Substitutions in a minibinder against a Thiomonas chemoreceptor zinc-binding domain

The target was a chemoreceptor zinc-binding domain-containing protein from Thiomonas.

Target sequence: MSWLDWLRKQATANDLGRQTPHPTTATASSAAEDHPSDLPTPEEGDVPSELAGLDFYSAIATHQRWKNRLKDVVRGQSQETLDPAVVGRCDVCTLGQWLTTQEGDLRIAPELMTRLKEEHAHFHKLAAEVIRLSDQGLHQQALDALRTDAPYNRCSHRVTKLLSQIYFELSEFHKPDSRS

Starting binder sequence: SEEEEEDAEEELEEFLKIILRFIKMMKRGENKKAAKRILKALAANMMGEDSEAYKEFLRMLEEAFR

In silico complex, binder last:
């Protein structure tokens, strides 16, 4: 079965009409697999998801964690206090700092970097707006701003897409190269 | 609206293309662990980490590349 066919089925089956059983049956999931590969160690992998000084796994995963943090705060399920003036700053987070260090990197298409800088800054502004709505007691508006089709989530998706595209470009330069 | 439905379909198509690129990297064996971790994070962001679609995706991914 093609992976594409399976994924298309899953994407179209995201309808709420599908009933699902319990989330997990195994609570004693041992350390599932300890050493699956015969990698050329002992150079223990510095993060293979890290290219050009950014861990792309962490950068993408942070966007999913932000969504969960915001939901918990808005629903009153978190004791965390988020300052929208701090959250709205895109220049103090790891990705924002990385973007300033990569401004001359010819391995990455300049258009991708420009788009990523813009969407990343926009993401921080949208996150701060959710917090401001919540702080003003406008909880339904804050929840509406976190809906899948709302600007916040669409921006988050664009950021993670751009990160993935940059990862692909950088990974081409990490292939074994017979030029040297 | 119709414009919103067209945008959602485009985003889905681009998401599927990105997933396929990661699967291609994993089959080539280059950065296989990294590609798998990044793909999981991307899918969690796009599908929702609590969704049944994401859980089924993870199960099939582990089975396909165990």
């Amino acid at each position: 079965m093609s992976w594409l066919d399976w994924l298309r089925k899953q994407a179209t089956a995201n309808d709420l009409g599908r009933q699902t059983p319990h989330p997990t049956t195994a609570t004693a999931s041992s350390a599932a697999e300890d050493h699956p590969s015969d990698l050329p160690t002992p150079e223990e992998g510095d993060v293979p998801s890290e290219l050009a000084g950014l861990d792309f796994y962490s950068a993408i995963a942070t966007h999913q964690r932000w969504k969960n943090r915001l939901k918990d705060v808005v629903r009153g399920q978190s004791q965390e206090t988020l300052d929208p003036a701090v959250v709205g700053r895109c220049d103090v987070c790891t990705l924002g700092q990385w973007l300033t260090t990569q401004e001359g990197d010819l391995r990455i298409a300049p258009e991708l970097m420009t788009r990523l800088k813009e969407e990343h800054a926009h993401f921080h502004k949208l996150a701060a707006e959710v917090i401001r709505l919540s702080d003003q007691g406008l909880h339904q508006q804050a929840l509406d701003a976190l809906r899948t089709d709302a600007p916040y989530n669409r921006c988050s998706h664009r950021v993670t897409k751009l990160l993935s595209q940059i990862y692909f470009e950088l990974s081409e330069f990490h292939k074994p190269d017979s030029r040297s | 609206s119709e414009e919103e439905e067209e945008d959602a379909e485009e985003e889905l198509e681009e998401f599927l293309k990105i997933i396929l690129r990661f699967i291609k990297m994993m089959k080539r064996g280059e950065n296989k662990k990294a590609a798998k971790r990044i793909l999981k994070a991307l899918a969690a962001n796009m599908m929702g980490e609590d969704s049944e679609a994401y859980k089924e995706f993870l199960r099939m991914l582990e089975e396909a590349f165990r």

All structures and changes in binding were computed predictions, and none was measured in the laboratory.

The first trial gave the binder leucine in place of Phe22, which lay against target Ser164, Tyr167 and Phe168 from helix 1, and lysine in place of Glu52, a helix 3 residue without a lasting contact. In summary, the pair was a predicted setback, and the starting design remained the running best. The binder shifted, and neither new residue engaged the target. The lost packing may have been responsible, although the two substitutions could not be separated.

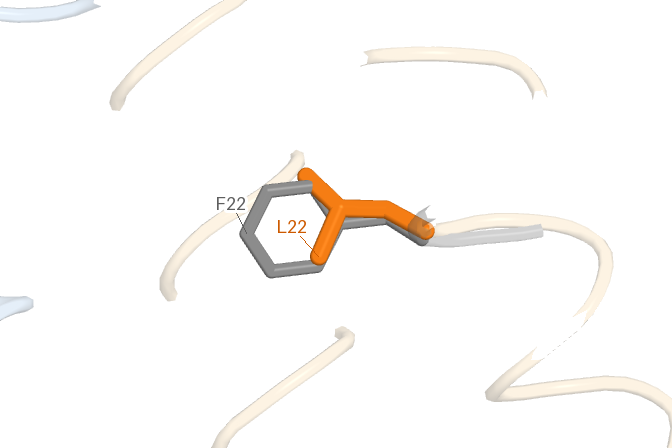
Leucine (orange) in place of Phe22 (gray), with the old binder overlaid on the new pose and no target residue (otherwise blue) near enough to draw. Only one of the repeated predictions is pictured each time, with dashes for its possible hydrogen bonds; some don't hold up in repeat predictions, and the text doesn't count them.

The second trial introduced tryptophan in place of Ala41, which faced target Tyr57, Ile60 and Ala61 from helix 2, and methionine in place of Glu56, which had no steady partner from helix 3. When these entered the running best, predicted binding declined sharply. No reliable arrangement of the complex emerged, probably because the indole ring could not fit a space suited to a methyl group.

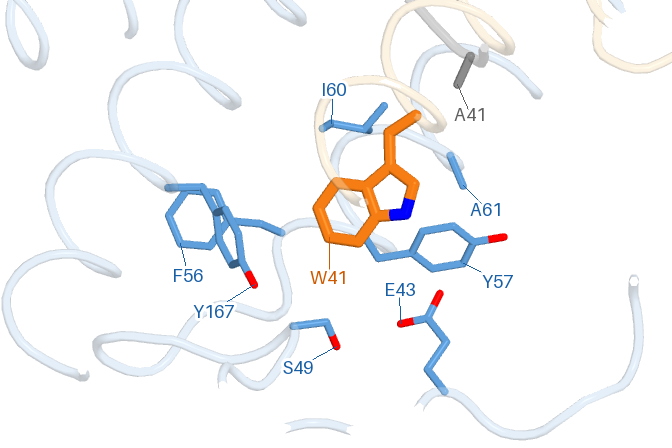
Tryptophan in place of Ala41, among target residues including Tyr57, Ile60 and Ala61.

The third trial combined methionine in place of Glu13, an unengaged helix 1 residue, with tyrosine in place of Glu49, a loop residue hydrogen-bonded to target Gln64 and Asn68. Had they been adopted, the target was expected to be held about equally tightly. The binder moved and neither newcomer kept a contact, suggesting that these hydrogen bonds were dispensable.

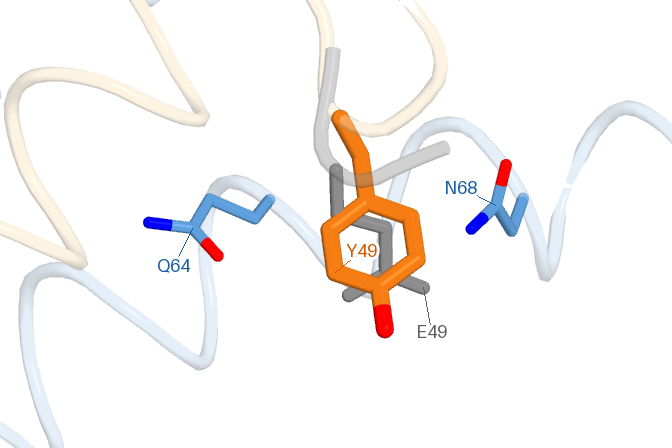
Tyrosine in place of Glu49, with target Gln64 and Asn68.

The fourth trial put asparagine in place of Ala35, which grazed target Tyr167 from helix 2, and leucine in place of Met60, which met target Trp3 from helix 3. The outcome was a predicted stabilization, and this design became the running best. Asn35 packed against Tyr167 and hydrogen-bonded to it, Leu60 met target Trp6, and in the shifted complex binder Arg21 formed a salt bridge with target Glu172. An amide can pair with a tyrosine hydroxyl as alanine cannot, which plausibly helped, but neither substitution was tested alone.

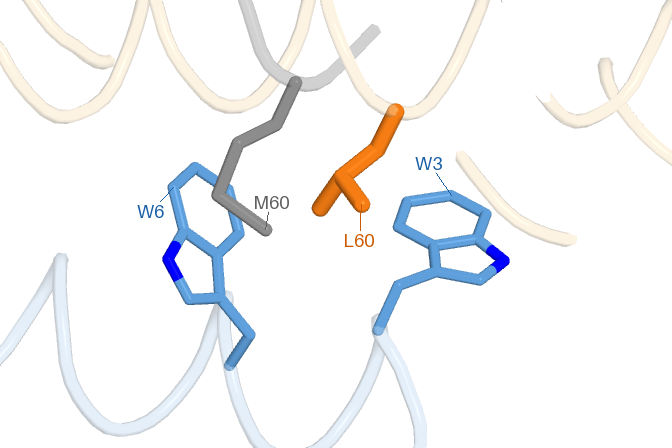
Leucine in place of Met60, with target Trp3 and Trp6.

Next came alanine in place of Leu12, which touched target Ala11 from helix 1, and leucine in place of Arg37, which rested on target Pro40 and Tyr57 from helix 2. Together they amounted to a predicted setback. The binder shifted, Leu37 kept both partners, and Ala12 only brushed target Ala11 and Asp15. Reduced packing at position 12 or loss of the arginine's charge could have been the cause.

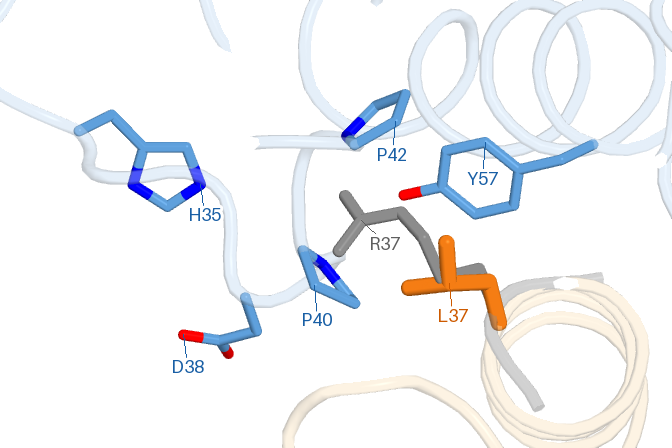
Leucine in place of Arg37, with target residues including Asp38, Pro40 and Tyr57.

The sixth trial used glutamine in place of Glu30, a loop residue salt-bridged to target Lys175, and tyrosine in place of Glu56, which now lay against target Trp6. On their introduction, modelled binding held steady. Gln30 scarcely reached target Ser171 and Lys175, while Tyr56 met target Leu4, Leu7 and Arg8 as the binder moved. New packing may have offset the lost salt bridge.

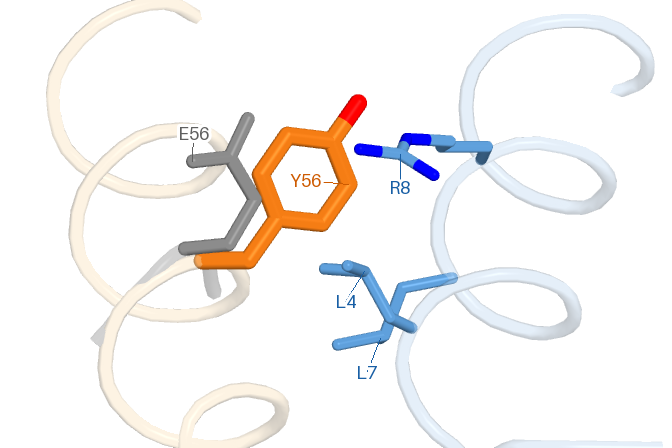
Tyrosine in place of Glu56, with target Leu4, Leu7 and Arg8 and the old binder overlaid on the new pose.

The seventh trial gave helix 1 phenylalanine in place of Leu12, the partner of target Ala11, and arginine in place of Glu13, which skimmed target Arg8. With these, the binder was predicted to hold the target about as tightly as before. It shifted, Phe12 met target Trp3, and Arg13 found no steady partner. Further packing appeared near the target's amino terminus, without evident benefit.

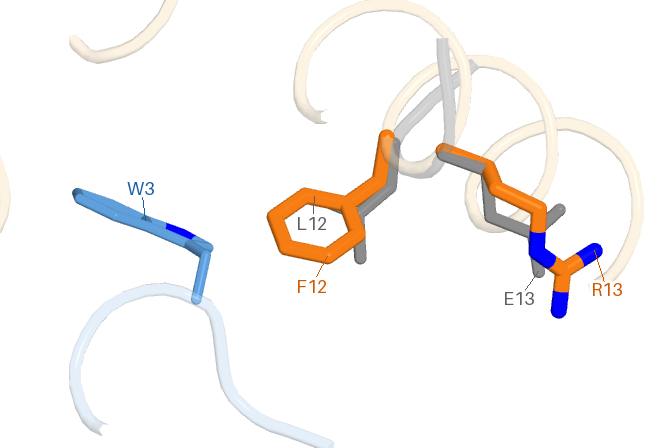
Phenylalanine and arginine in place of Leu12 and Glu13, with target Trp3 and the old binder overlaid on the new pose.

The eighth trial paired valine in place of Ile19, which touched target Trp3 and Leu7 from helix 1, with leucine in place of Phe22, then against target Tyr167 and Phe168. The computed stability of the complex was essentially unchanged. Val19 lost its contacts, but Leu22 kept Phe168, and binder Glu11 and Leu42 gained target His157 and Ile60, respectively. Leucine stayed engaged here, unlike in the first trial, so its cost apparently depended on context.

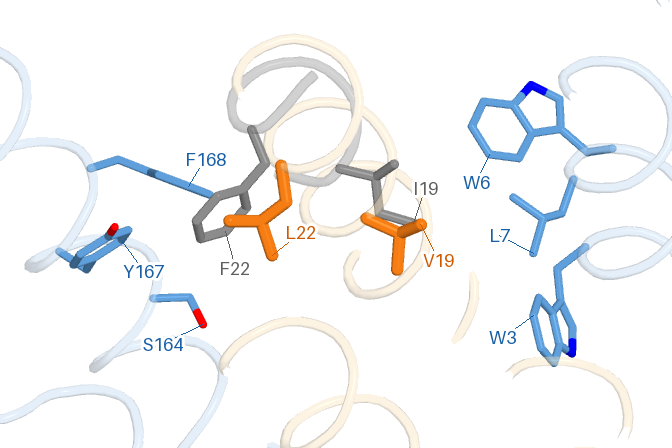
Leucine and valine in place of Phe22 and Ile19, with target residues including Trp3, Leu7, Tyr167 and Phe168.

The ninth trial introduced tyrosine in place of Met25, which met target Phe168 from helix 1, and lysine in place of Leu42, which met target Thr160 from helix 2. The prediction, in sum, was a large setback. The binder could not be placed with confidence. Burying a charge at a nonpolar packing position was a likely cause, although the bulky tyrosine may have contributed.

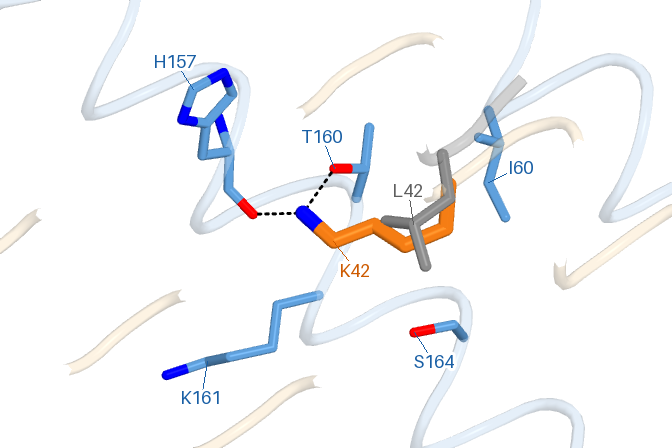
Lysine in place of Leu42, with target residues including Ile60, Thr160 and Lys161.

The tenth trial put methionine in place of Ala41, then against target Tyr57 and Ile60, and asparagine in place of Ala53, which grazed target Trp6 and Gln10 from helix 3. When they were introduced, predicted binding declined. Met41 touched target Tyr57, Ile60 and Ala61, and Asn53 reached target Trp3. However, binder Leu42 left target Thr160, and binder Asn45 lost its hydrogen bonds to target Ser156 and His157. Extra bulk at position 41 probably displaced helix 2, consistent with the tryptophan result.

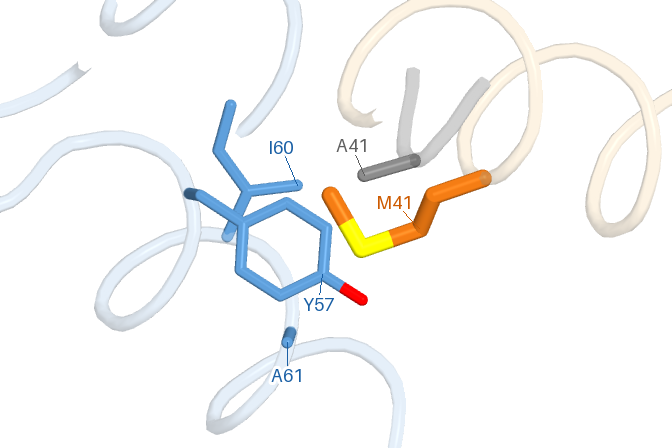
Methionine in place of Ala41, with target Tyr57, Ile60 and Ala61.

The eleventh trial combined glutamate in place of Asn45, hydrogen-bonded from helix 2 to target Ser156, His157 and Thr160, with tyrosine in place of Phe57, which met target Trp3, Trp6 and Leu7 from helix 3. Had they been adopted, the target was expected to be held far more weakly. In the shifted complex, Glu45 kept the bond to Ser156 and the backbone bond to His157 but merely packed against Thr160, and Tyr57 retained only Leu7. A partly buried carboxylate, a hydroxyl among nonpolar groups, or both may have been costly.

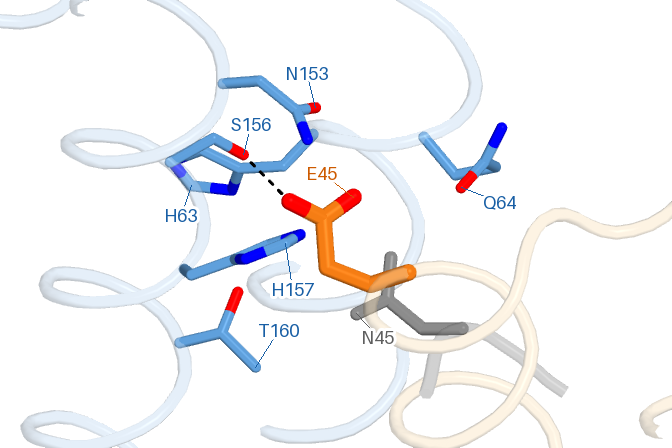
Glutamate in place of Asn45, with target residues including Ser156, His157 and Thr160.

The twelfth trial gave helix 1 tryptophan in place of Glu14, salt-bridged to target Lys161, and valine in place of Arg21, which touched target Phe168 and paired with target Glu172. The outcome was a large predicted destabilization. Trp14 still met Lys161 and Val21 still met Phe168, but both salt bridges vanished, and binder Ile18 and Phe22 lost packing as the binder moved. The charge pairs may have kept this helix aligned.

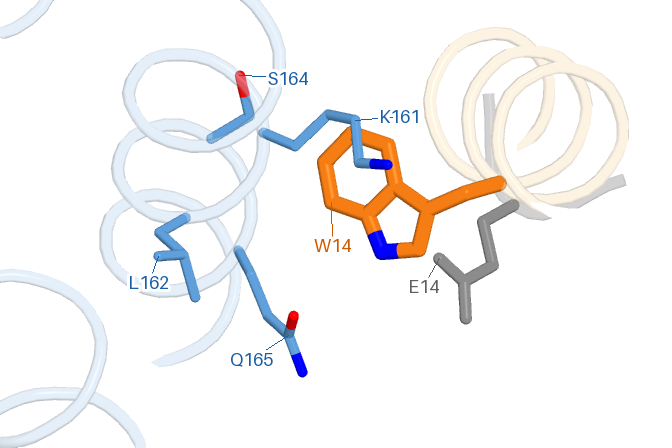
Tryptophan in place of Glu14, with target Lys161, Leu162, Ser164 and Gln165.

The thirteenth trial gave helix 2 glutamine in place of Met46, which rested on target His157, and leucine in place of Met47, which had no lasting contact. Overall, the change was predicted to be neutral. Gln46 kept His157, Leu47 stayed unengaged, and a shift paired binder Lys33 with target Glu43. Glutamine, similar in length to methionine, apparently supplied comparable packing.

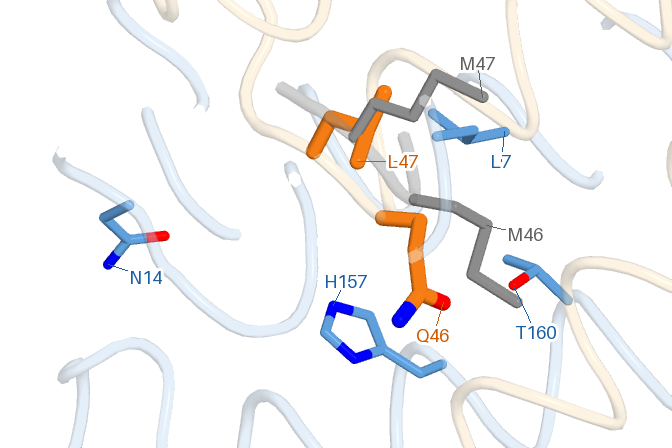
Glutamine and leucine in place of Met46 and Met47, with target Leu7, Asn14, His157 and Thr160.

The fourteenth trial used methionine in place of Leu12 and lysine in place of Glu56, which touched target Ala11 and Trp6, respectively. When they entered the running best, computed binding held steady. Both contacts survived a shift of the binder, suggesting that the sign of the charge at position 56 mattered little.

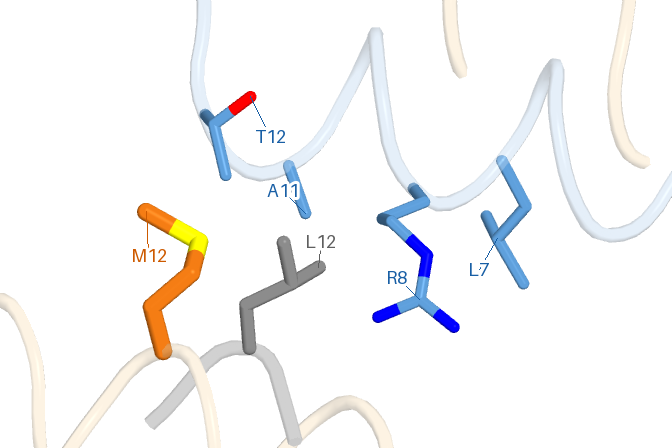
Methionine in place of Leu12, with target Leu7, Arg8, Ala11 and Thr12.

The fifteenth trial introduced alanine in place of Met46, beside target His157, and arginine in place of Glu56, beside target Trp6. With these, the modelled hold on the target was about equally tight. Ala46 only grazed His157 and Arg56 target Gln10, while binder Ala41 moved off target Ile60 and binder Asn45 lost its hydrogen bond to target Thr160. The contacts did not explain why these losses were tolerated.

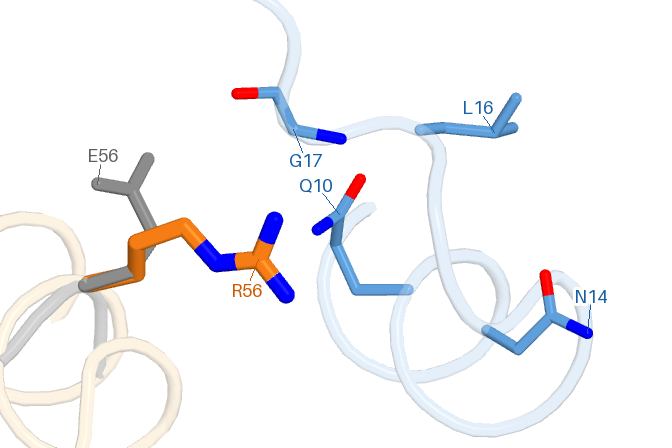
Arginine in place of Glu56, with target Gln10, Asn14, Leu16 and Gly17 and the old binder overlaid on the new pose.

The sixteenth trial put asparagine in place of both Met46, against target His157, and Phe57, against target Trp3, Trp6 and Leu7. The pair destabilized the modelled complex. Asn46 kept His157 and hydrogen-bonded to target Thr160, but Asn57 retained only Trp3. As the binder shifted, its Glu49 traded target Asn68 for salt bridges with target Lys67 and Lys71. As in the eleventh trial, greater polarity at position 57 may have spoiled useful nonpolar packing.

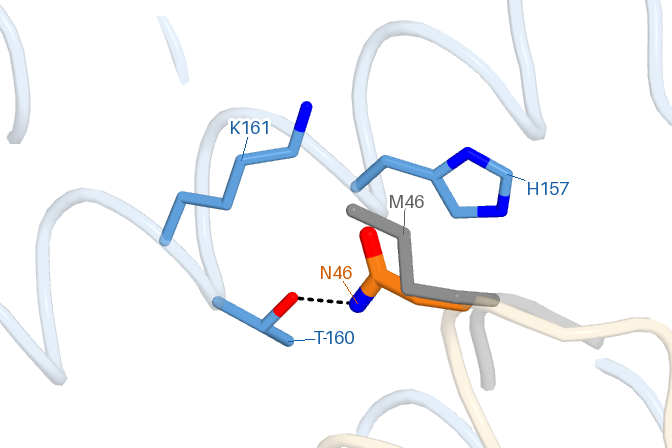
Asparagine in place of Met46, with target His157, Thr160 and Lys161 and the old binder overlaid on the new pose.

The seventeenth trial gave helix 3 aspartate in place of the unengaged Glu52 and leucine in place of Ala53, which skimmed target Trp6 and Gln10. In summary, the predicted effect was neutral. The binder moved and neither residue made a steady contact, so both positions were probably peripheral.

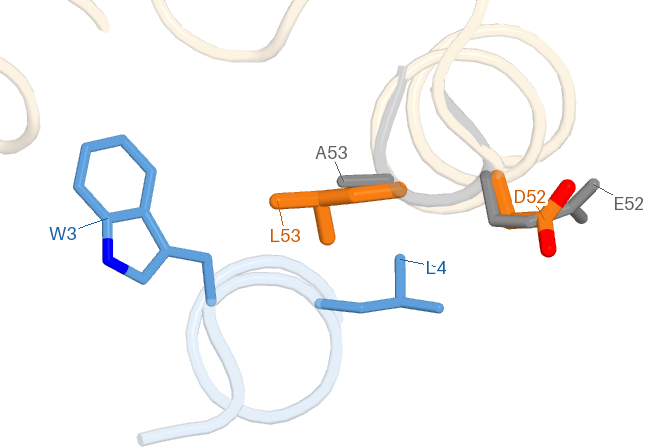
Leucine and aspartate in place of Ala53 and Glu52, with target Trp3 and Leu4 and the old binder overlaid on the new pose.

The eighteenth trial combined phenylalanine in place of Leu42, against target Thr160, with glutamine in place of Met46, against target His157. When they were introduced, predicted binding improved, and this design became the running best. Phe42 covered target Thr160 and Lys161. Gln46 lay against His157 and Lys161 and hydrogen-bonded to Thr160 and the backbone of His157, while binder Glu11 gained a backbone hydrogen bond to Lys161. Because Gln46 had been neutral alongside Leu47, the larger ring may have added packing and helped position the amide, although Phe42 was never tested alone.

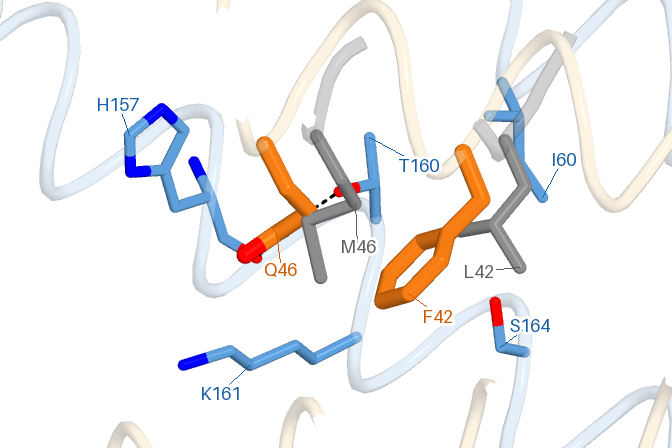
Glutamine and phenylalanine in place of Met46 and Leu42, with target residues including His157, Thr160 and Lys161.

This design, carrying Asn35, Phe42, Gln46 and Leu60, was the best overall. Its interface was confidently modelled, and it was predicted to bind far better than the starting design.

Final binder sequence: SEEEEEDAEEELEEFLKIILRFIKMMKRGENKKANKRILKAFAANQMGEDSEAYKEFLRLLEEAFR

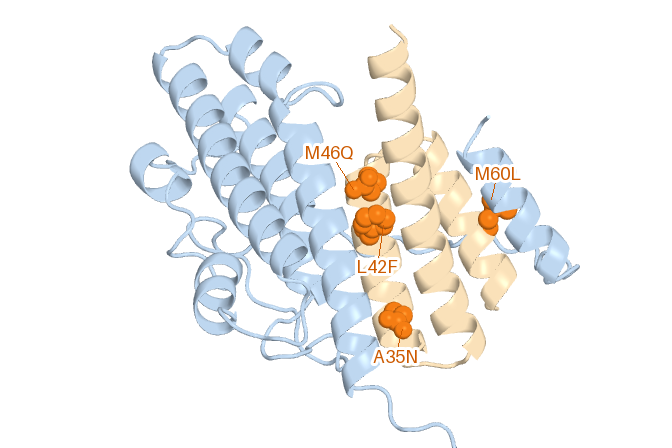
The final complex, with the target pale blue, the binder pale orange and the side chains that differ from the start as orange spheres.

The predictions favored an interface carried by binder helices 1 and 2, although paired substitutions left each position's role an inference. On helix 2, they favored a small residue at 41 against target Tyr57, Ile60 and Ala61, a large nonpolar one at 42 against target Thr160 and Lys161, and neutral amides at 35, facing target Tyr167, and at 45 and 46, facing target Ser156, His157 and Thr160. On helix 1, they favored nonpolar residues at 18, 22 and 25 around target Phe168, with glutamate at 14 near target Lys161 and arginine at 21 opposite target Glu172. On helix 3, phenylalanine at 57 suited target Leu7, while binder positions 13, 49 and 56 tolerated varied chemistry. The predictions argued against bulk at 41, charge at 42 or 45, polarity at 57, and removing the charges at 14 and 21 together.